# Fitting an antibody to a formylglycine-generating enzyme family protein

Let's begin with a glutamate. It sits on a helix of our target, a formylglycine-generating enzyme family protein, and an antibody Fv surrounds it with aromatic and polar side chains. Every structure and binding effect we discuss is computed rather than measured.

Here is the target: MPVTGLALLEAAQLSAEMGGRLPTSAEWEWMASRGGHRRFPWGDTEPVPGTANLRGFGPCRATPVTAHPAGRTPEGLWDVGGNVWEWTTAPWRRDRIALLRGGSYHSLVQYACCAHANDVPGHLSSPGIGIRPVRLVGGVA

And our starting antibody: VH: QVQLVQSGAEVKKPGASVKVSCKAFGYTFTILFIHWVRQAPGQGLEWVGWINPKRGRTKYAQKFQGRVTMTRDTSISTAYMELSRLRSDDTAVYYCARKDFLGGVWSLGVWGQGTMVTVSS VL: DIQMTQSPSSVSASVGDRVTIACRASQDIIIYLNWYQQRPGKAPQLLIYAADNLHSGVPSRFSGSGSGTDFTLTINSLQPEDFATYYCQQSMQFPWTFGGGTKLEIK

Predicted structure:
């Protein structure tokens, strides 16, 4: 099951405690699309039932992270699109410092596009919002 | 007014231990980590580690692992750093600082006044 | 560990001067770079966060720039209260590391 129910500050602190940080929105998008080569994390095809936990495709709640193998990226990352939104940071934006990425079990298909970002207040928390921390080991750009 | 107030200066002999306190005012103590940073006389800043006051978890710089213990007492909003087996090169001002999440980046936004620890024979 | 290198180690300047301080990271830290000001005998204070954002209460004569590995702190129209040591610091990964400092002295 994904970690959910954290507002931005709590998500950032949990990521730090785990030895990492929240990804930037650009880092998340690179991961999801492999540098812009894919419309969805799984490729360019529209999802079908079983691809991802999205509105109309799943049980209207978060599912275990092993439930949707067809929705994996080619690199083997699970639930990058659908299941739960993921907190990211946008430090270059002075008016908003956080964006949600990937869509949730309540989201329409377009919200699982790699390029889609949802601008929300940082105090928001929900069972549909989680994290995917990054850990950098130096020398990786 | 948010502030961190530290305990007073300490003079110790080599081999002893020192425990520095850092009392938080003006915010909910448990919501943000307390970091410890030291500065030897005439030298730069060196990160020692952090404590999560809510959970009591810690992370220490490898240089201090095994000699430093960071604790807290949430009932009095106070963090502690204890350094054991002191040597003369541990002579420094020890700061506590609260990390803040600003612009999507962690920074040390609030600092205590510092505690001078002198280790001499 | 990420090494932070500041230059120059010291600079002498007059009130009204423009001063530039450089900071280089040993690896890419994106914009996870903070600047601190430490006046003689005082604790450090946060000056700039996330490479180019002024902390609350910091005068507009201070500015930061850069990303990746090369960063700059600029003070336009130096004031008497700006005589201090300035430190850069990366918050990309633990251990957090600081530059060696740049001491700004009055001519």
């Amino acid at each position: 099951m994904p970690v959910t129910g954290l507002a931005l500050l709590e998500a950032a602190q949990l990521s730090a405690e785990m030895g990492g940080r929240l990804p930037t929105s650009a880092e998340w998008e690179w991961m999801a699309s492999r540098g812009g080569h894919r419309r969805f994390p799984w490729g360019d095809t529209e999802p079908v039932p079983g691809t991802a936990n999205l509105r109309g495709f799943g049980p209207c709640r978060a599912t275990p992270v092993t439930a949707h193998p067809a929705g994996r990226t080619p690199e083997g990352l699970w639930d990058v699109g659908g299941n739960v939104w993921e907190w990211t940071t946008a430090p270059w934006r002075r008016d908003r410092i956080a964006l949600l990425r990937g869509g949730s079990y309540h989201s329409l298909v377009q919200y699982a596009c790699c390029a889609h970002a949802n601008d929300v207040p940082g105090h928001l928390s929900s069972p549909g919002i989680g994290i995917r921390p990054v850990r950098l080991v130096g020398g990786v750009a | 007014q948010v502030q961190l107030v530290q305990s007073g200066a300490e003079v110790k002999k080599p081999g002893a231990s020192v425990k520095v306190s850092c009392k938080a005012f003006g915010y909910t103590f448990t919501i943000l980590f307390i970091h410890w940073v030291r500065q030897a006389p005439g030298q730069g800043l060196e990160w020692v580690g952090w404590i999560n006051p809510k959970r009591g978890r810690t992370k220490y710089a490898q240089k201090f692992q095994g000699r430093v213990t960071m604790t807290r007492d949430t009932s009095i909003s106070t963090a502690y750093m204890e350094l054991s087996r002191l040597r003369s090169d541990d002579t420094a001002v020890y700061y506590c600082a609260r990390k803040d999440f600003l612009g999507g980046v962690w920074s040390l936004g609030v600092w205590g006044q510092g505690t001078m620890v002198t280790v001499s024979s | 560990d990420i090494q932070m290198t500041q230059s120059p180690s010291s600079v002498s300047a007059s009130v009204g001067d423009r001063v530039t301080i450089a900071c280089r990271a040993s690896q890419d830290i994106i914009i996870y770079l903070n600047w601190y000001q430490q006046r003689p005998g005082k604790a450090p204070q946060l000056l700039i966060y996330a490479a180019d954002n002024l902390h609350s209460g910091v005068p507009s004569r201070f500015s930061g720039s850069g990303s990746g590995t090369d960063f700059t702190l600029t003070i336009n129209s130096l004031q008497p209260e700006d005589f201090a040591t300035y430190y850069c610091q990366q918050s990309m990964q633990f251990p957090w590391t600081f530059g060696g400092g740049t001491k700004l002295e009055i001519k």

Numbering is sequential along each chain. HC and LC mark the antibody's heavy and light chains, and unprefixed residues belong to the target.

Our glutamate, E17, forms a salt bridge with HC R55 and a hydrogen bond with HC N52, while HC F33, HC W50 and HC R57 close around it. CDR-H3 covers L8, L9, A12 and Q13, and the light chain reaches loop residues including R21, T24 and P91. Each round is compared with the best design so far, our baseline.

## Round 1: HC F33→K + HC R57→N

Introduce HC F33→K + HC R57→N and what you get is a steep decline in predicted binding. Beforehand, the CDR-H1 phenylalanine lies against Q13 and E17, and the CDR-H2 arginine also leans on E17. Stripping that cover from the helix may be the cost, but the variant cannot be placed reliably, so its contacts are unknown.

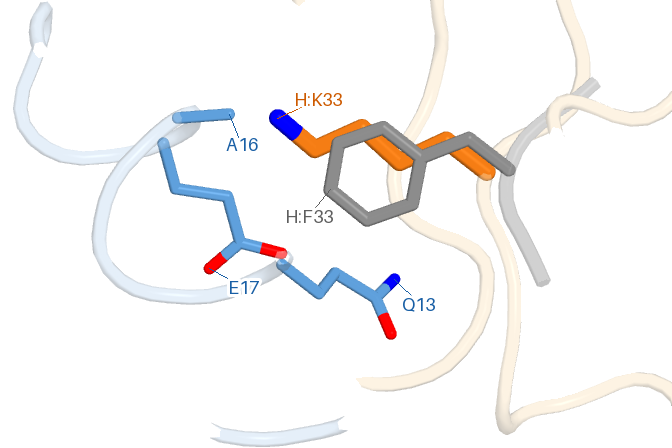
HC F33→K near Q13, A16 and E17, with the old side chain gray, the new one orange and target residues blue. Here and below, any dashes link polar atoms that lie close in one sampled model; the discussion ignores those that don't recur across predictions.

## Round 2: HC G103→E + LC F94→L

With the start as the baseline, HC G103→E + LC F94→L lowers predicted affinity. The CDR-H3 glycine only grazes P91 and I97, as the CDR-L3 phenylalanine does A16. A charge may be unwelcome beside nonpolar residues, though with paired replacements and no trustworthy placement, that is conjecture.

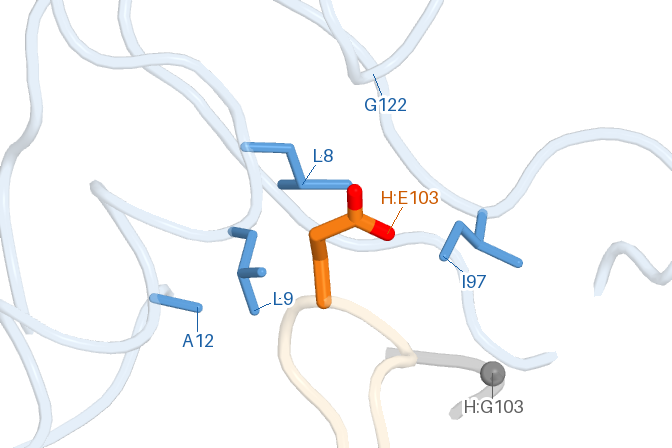
HC G103→E, laid onto the earlier design's pose, near L8, L9, A12 and I97.

## Round 3: LC Y32→Q

After LC Y32→Q, the antibody is expected to bind more loosely. This CDR-L1 tyrosine hydrogen-bonds to R21 and rests against both R21 and T24. Glutamine can hydrogen-bond too, but presumably cannot replace the ring's broad face. How this variant sits is uncertain, and we stay with the start.

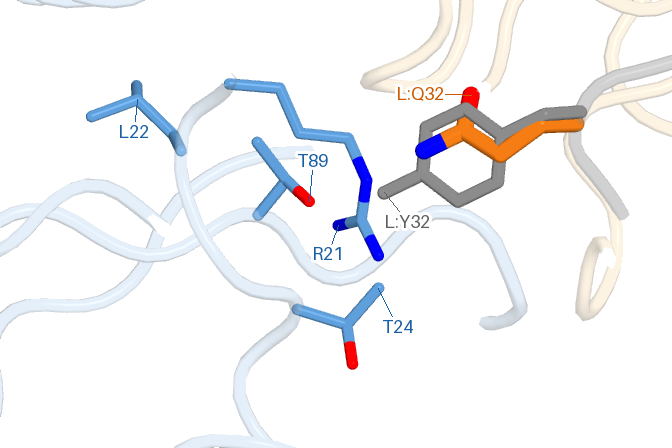
LC Y32→Q beside R21, L22, T24 and T89.

## Round 4: LC M92→V

Introduce LC M92→V and you get an improvement in predicted binding. At this CDR-L3 position, methionine hardly meets R21 and L136, whereas valine settles against both. A compact, branched side chain seems to fit better than a long, flexible one. We carry the valine forward.

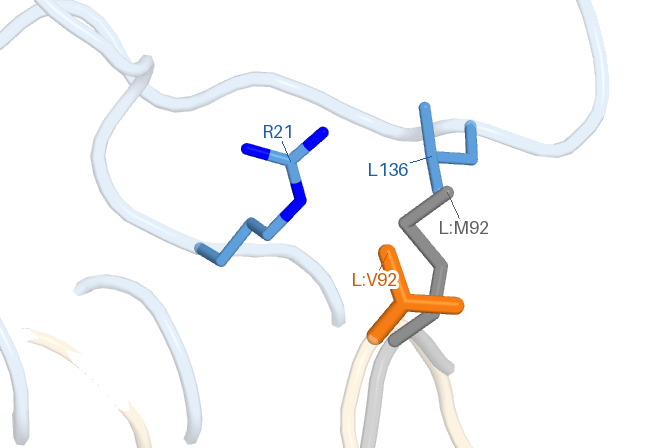
LC M92→V with R21 and L136.

## Round 5: HC G104→L + LC I31→F

Against the new baseline, HC G104→L + LC I31→F leaves predicted affinity about level. In CDR-H3, glycine skims T89 and I97, while leucine reaches L8. In CDR-L1, the replacement trades P91 and W92 for T24.

Elsewhere, gains include a hydrogen bond from LC Y32 to T89, but HC F101 lets go of L8 and A12, and HC W106 leaves L9 for A16. These changes may simply cancel. We keep neither replacement.

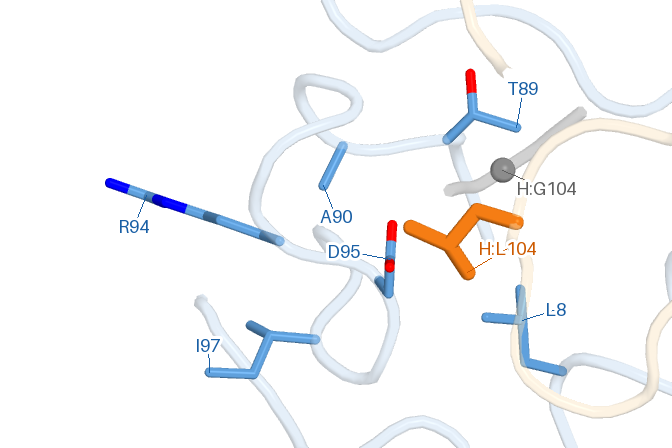
HC G104→L among target residues including L8, T89 and I97.

## Round 6: LC V92→D

After LC V92→D, the antibody is predicted to bind tighter. Valine offers R21 and L136 only nonpolar contact. Aspartate forms salt bridges with R21 and R135, lies against R135, and adds a backbone hydrogen bond to R21. Its negative charge between the arginines is the likely explanation.

Nearby, LC Q93 now meets R135 and LC I30 meets E27. Over on the helix, HC F33 gains A16 while HC L32 loses L9. Aspartate joins the baseline.

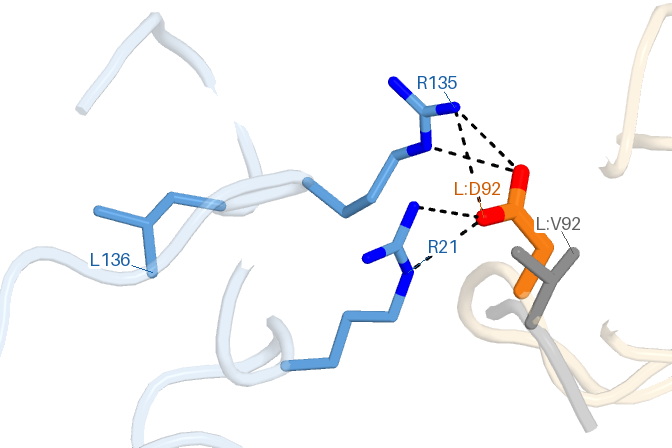
LC V92→D with R21, R135 and L136.

## Round 7: HC G103→M + LC Y32→Q

Introduce HC G103→M + LC Y32→Q and modelled binding declines. Methionine presses against R94 and I97, where glycine offers little. Glutamine, however, loses the tyrosine's hydrogen bond and scarcely reaches R21 or T24, and HC K99 loses its bond to Q13. Round 3 makes the glutamine our suspect, but we cannot judge the methionine separately. The baseline stands.

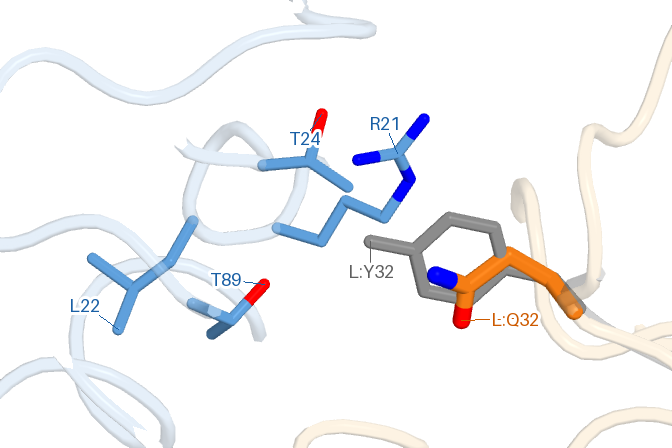
LC Y32→Q in this paired variant, near R21, L22, T24 and T89.

## Round 8: LC I31→T

Relative to the baseline, LC I31→T keeps predicted affinity roughly where it is. Isoleucine sits against P91, which threonine merely brushes, and LC F94 slips off A16. Apparently those contacts contribute little here. With nothing gained, isoleucine stays.

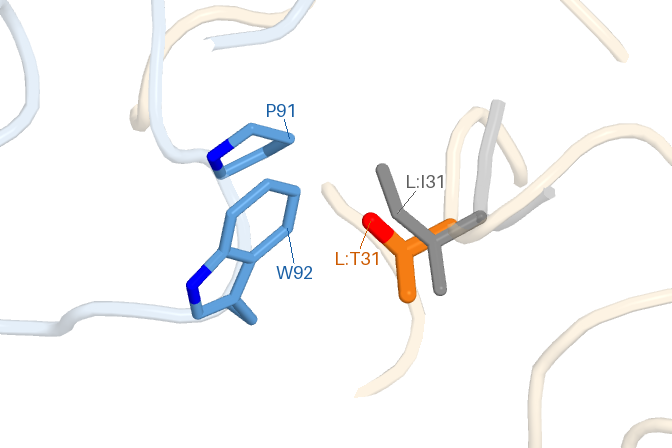
LC I31→T next to P91 and W92.

## Round 9: HC G104→A

After HC G104→A, the antibody is expected to bind more loosely. Alanine makes contact with L8 and T89, more than glycine manages, yet the antibody shifts. Despite some new contacts along the helix, HC F101 leaves L8, HC R55 stops packing against E17, and HC K99 loses its bond to Q13.

Bulk alone is a poor explanation, since round 5 tolerates leucine here, albeit with another replacement. Perhaps this particular shift is what hurts. We retain glycine.

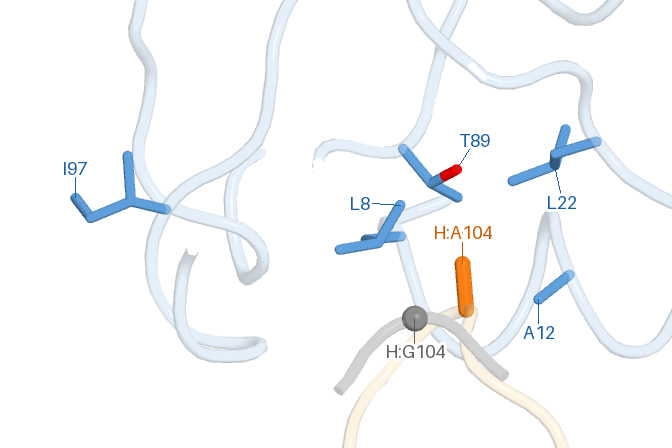
HC G104→A near L8, A12, L22, T89 and I97.

## Round 10: HC W106→F + LC D92→L

Introduce HC W106→F + LC D92→L and you get a large drop in predicted binding. The CDR-H3 tryptophan spans L9, A12 and Q13, but the smaller ring misses L9. Leucine still touches R21, yet cannot form the aspartate's salt bridges. Both chains give something up, so we cannot apportion the damage, and we take neither change.

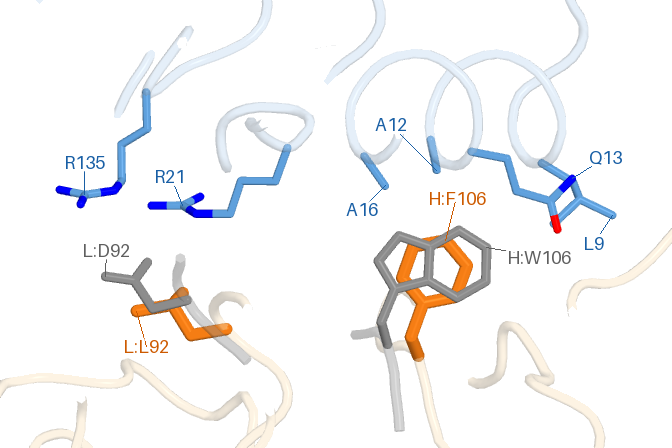
HC W106→F + LC D92→L with L9, A12, Q13, A16, R21 and R135.

## Round 11: HC K99→A + LC I30→L

Set against the baseline, HC K99→A + LC I30→L raises predicted affinity. The CDR-H3 lysine hydrogen-bonds to Q13, whereas alanine has no lasting target contact. In CDR-L1, leucine meets E27 just as isoleucine does.

Those contacts don't explain the gain, so look at the neighbours: HC L32 regains L9 and HC F101 picks up T89, although HC F33 loses A16. The loops may be seating better. We cannot credit either replacement alone, and both go forward.

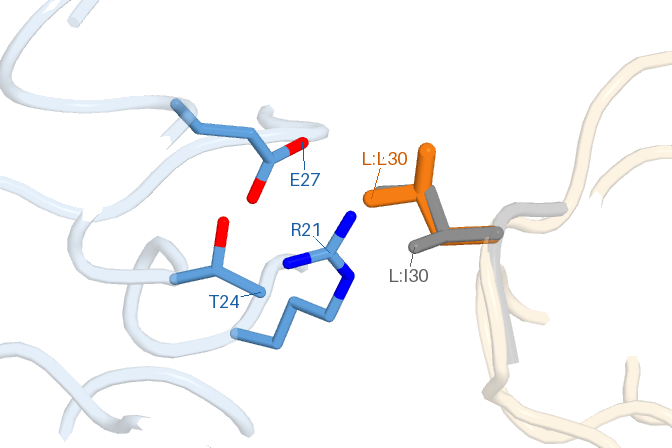
LC I30→L beside R21, T24 and E27.

## Round 12: HC F33→V

After HC F33→V, the antibody is predicted to hold on less tightly. Phenylalanine covers Q13 and E17, while valine only just reaches Q13. Notice that HC R55 also loses its salt bridge to E17, and HC F101 comes off T89. The ring probably helps position its neighbours, which would fit round 1 as well. Phenylalanine remains.

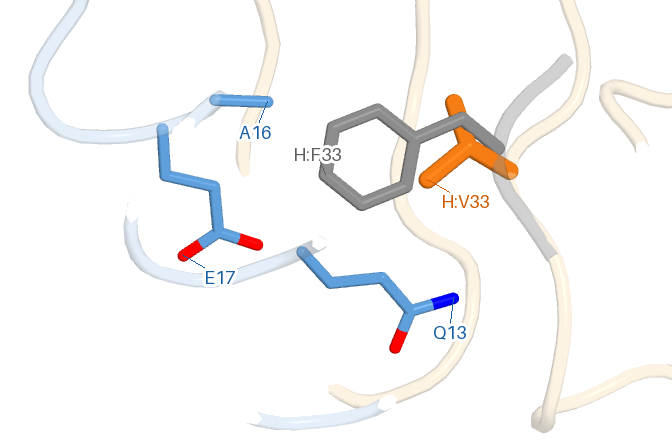
HC F33→V facing Q13, A16 and E17.

## Round 13: HC L32→S

Introduce HC L32→S and you get no real shift in predicted binding. The CDR-H1 leucine rests on L9, whereas serine just grazes Q13. Meanwhile, LC N53 gains a hydrogen bond to R94. Either that compensates or the leucine matters little. The baseline is unchanged.

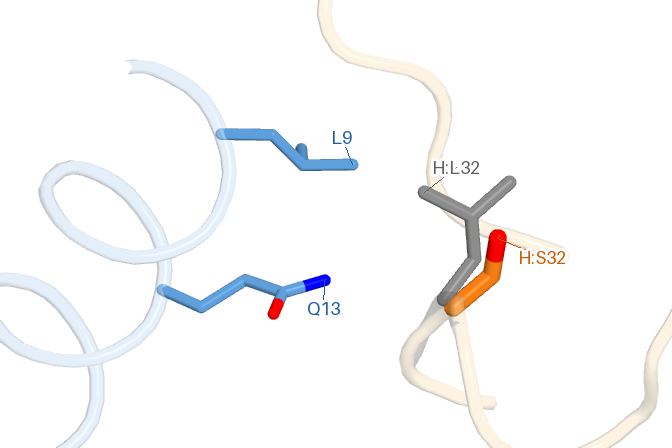
HC L32→S near L9 and Q13.

## Round 14: HC I31→N

Compared with the baseline, HC I31→N holds predicted affinity about steady. Both residues make a backbone hydrogen bond from CDR-H1 to Q13, which plausibly explains why the side chain makes so little difference. We leave isoleucine in place.

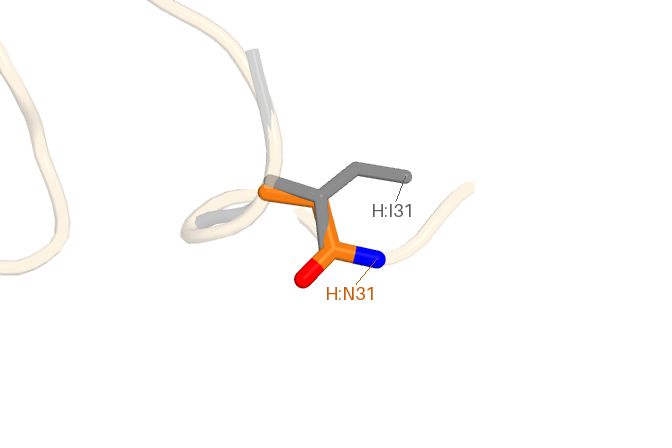
HC I31→N, with no target residue close enough to be drawn.

## HC K99→A + LC I30→L + LC M92→D

Our best design overall comes from round 11 and carries HC K99→A + LC I30→L + LC M92→D. It is predicted to bind far better than the start, and its interface is modelled with confidence.

Here is its sequence: VH: QVQLVQSGAEVKKPGASVKVSCKAFGYTFTILFIHWVRQAPGQGLEWVGWINPKRGRTKYAQKFQGRVTMTRDTSISTAYMELSRLRSDDTAVYYCARADFLGGVWSLGVWGQGTMVTVSS VL: DIQMTQSPSSVSASVGDRVTIACRASQDILIYLNWYQQRPGKAPQLLIYAADNLHSGVPSRFSGSGSGTDFTLTINSLQPEDFATYYCQQSDQFPWTFGGGTKLEIK

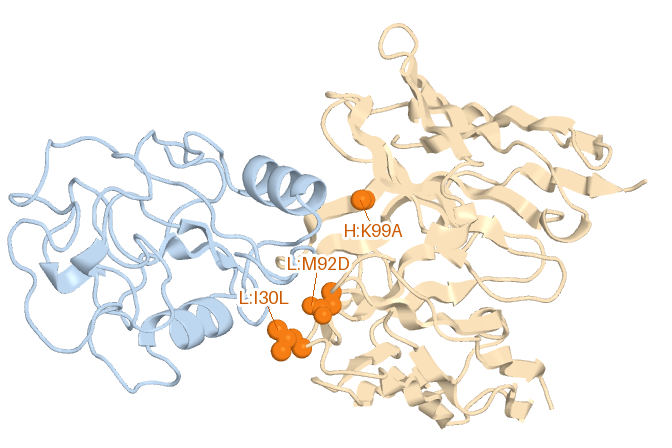
The whole final complex, with the target pale blue, the antibody pale orange and side chains that differ from the start as orange spheres.

So what does this target want? Along its helix, the predictions favor aromatic cover: HC F33 over Q13 and E17, with HC F101 and HC W106 across the patch formed by L8, L9 and A12. HC N52 and HC R55 supply polar partners for E17. At the loops, they favor an acid at LC 92, facing R21 and R135, and tyrosine at LC 32. Alanine at HC 99 and leucine at LC 30 are favored as a pair.

HC 31, HC 32 and LC 31 each appear to tolerate a small polar residue. The predictions argue against giving up the rings at HC 33 or LC 32, making LC 92 nonpolar, or putting alanine at HC 104. Glycine also remains the safest choice at HC 103, although its alternatives appear only alongside other replacements.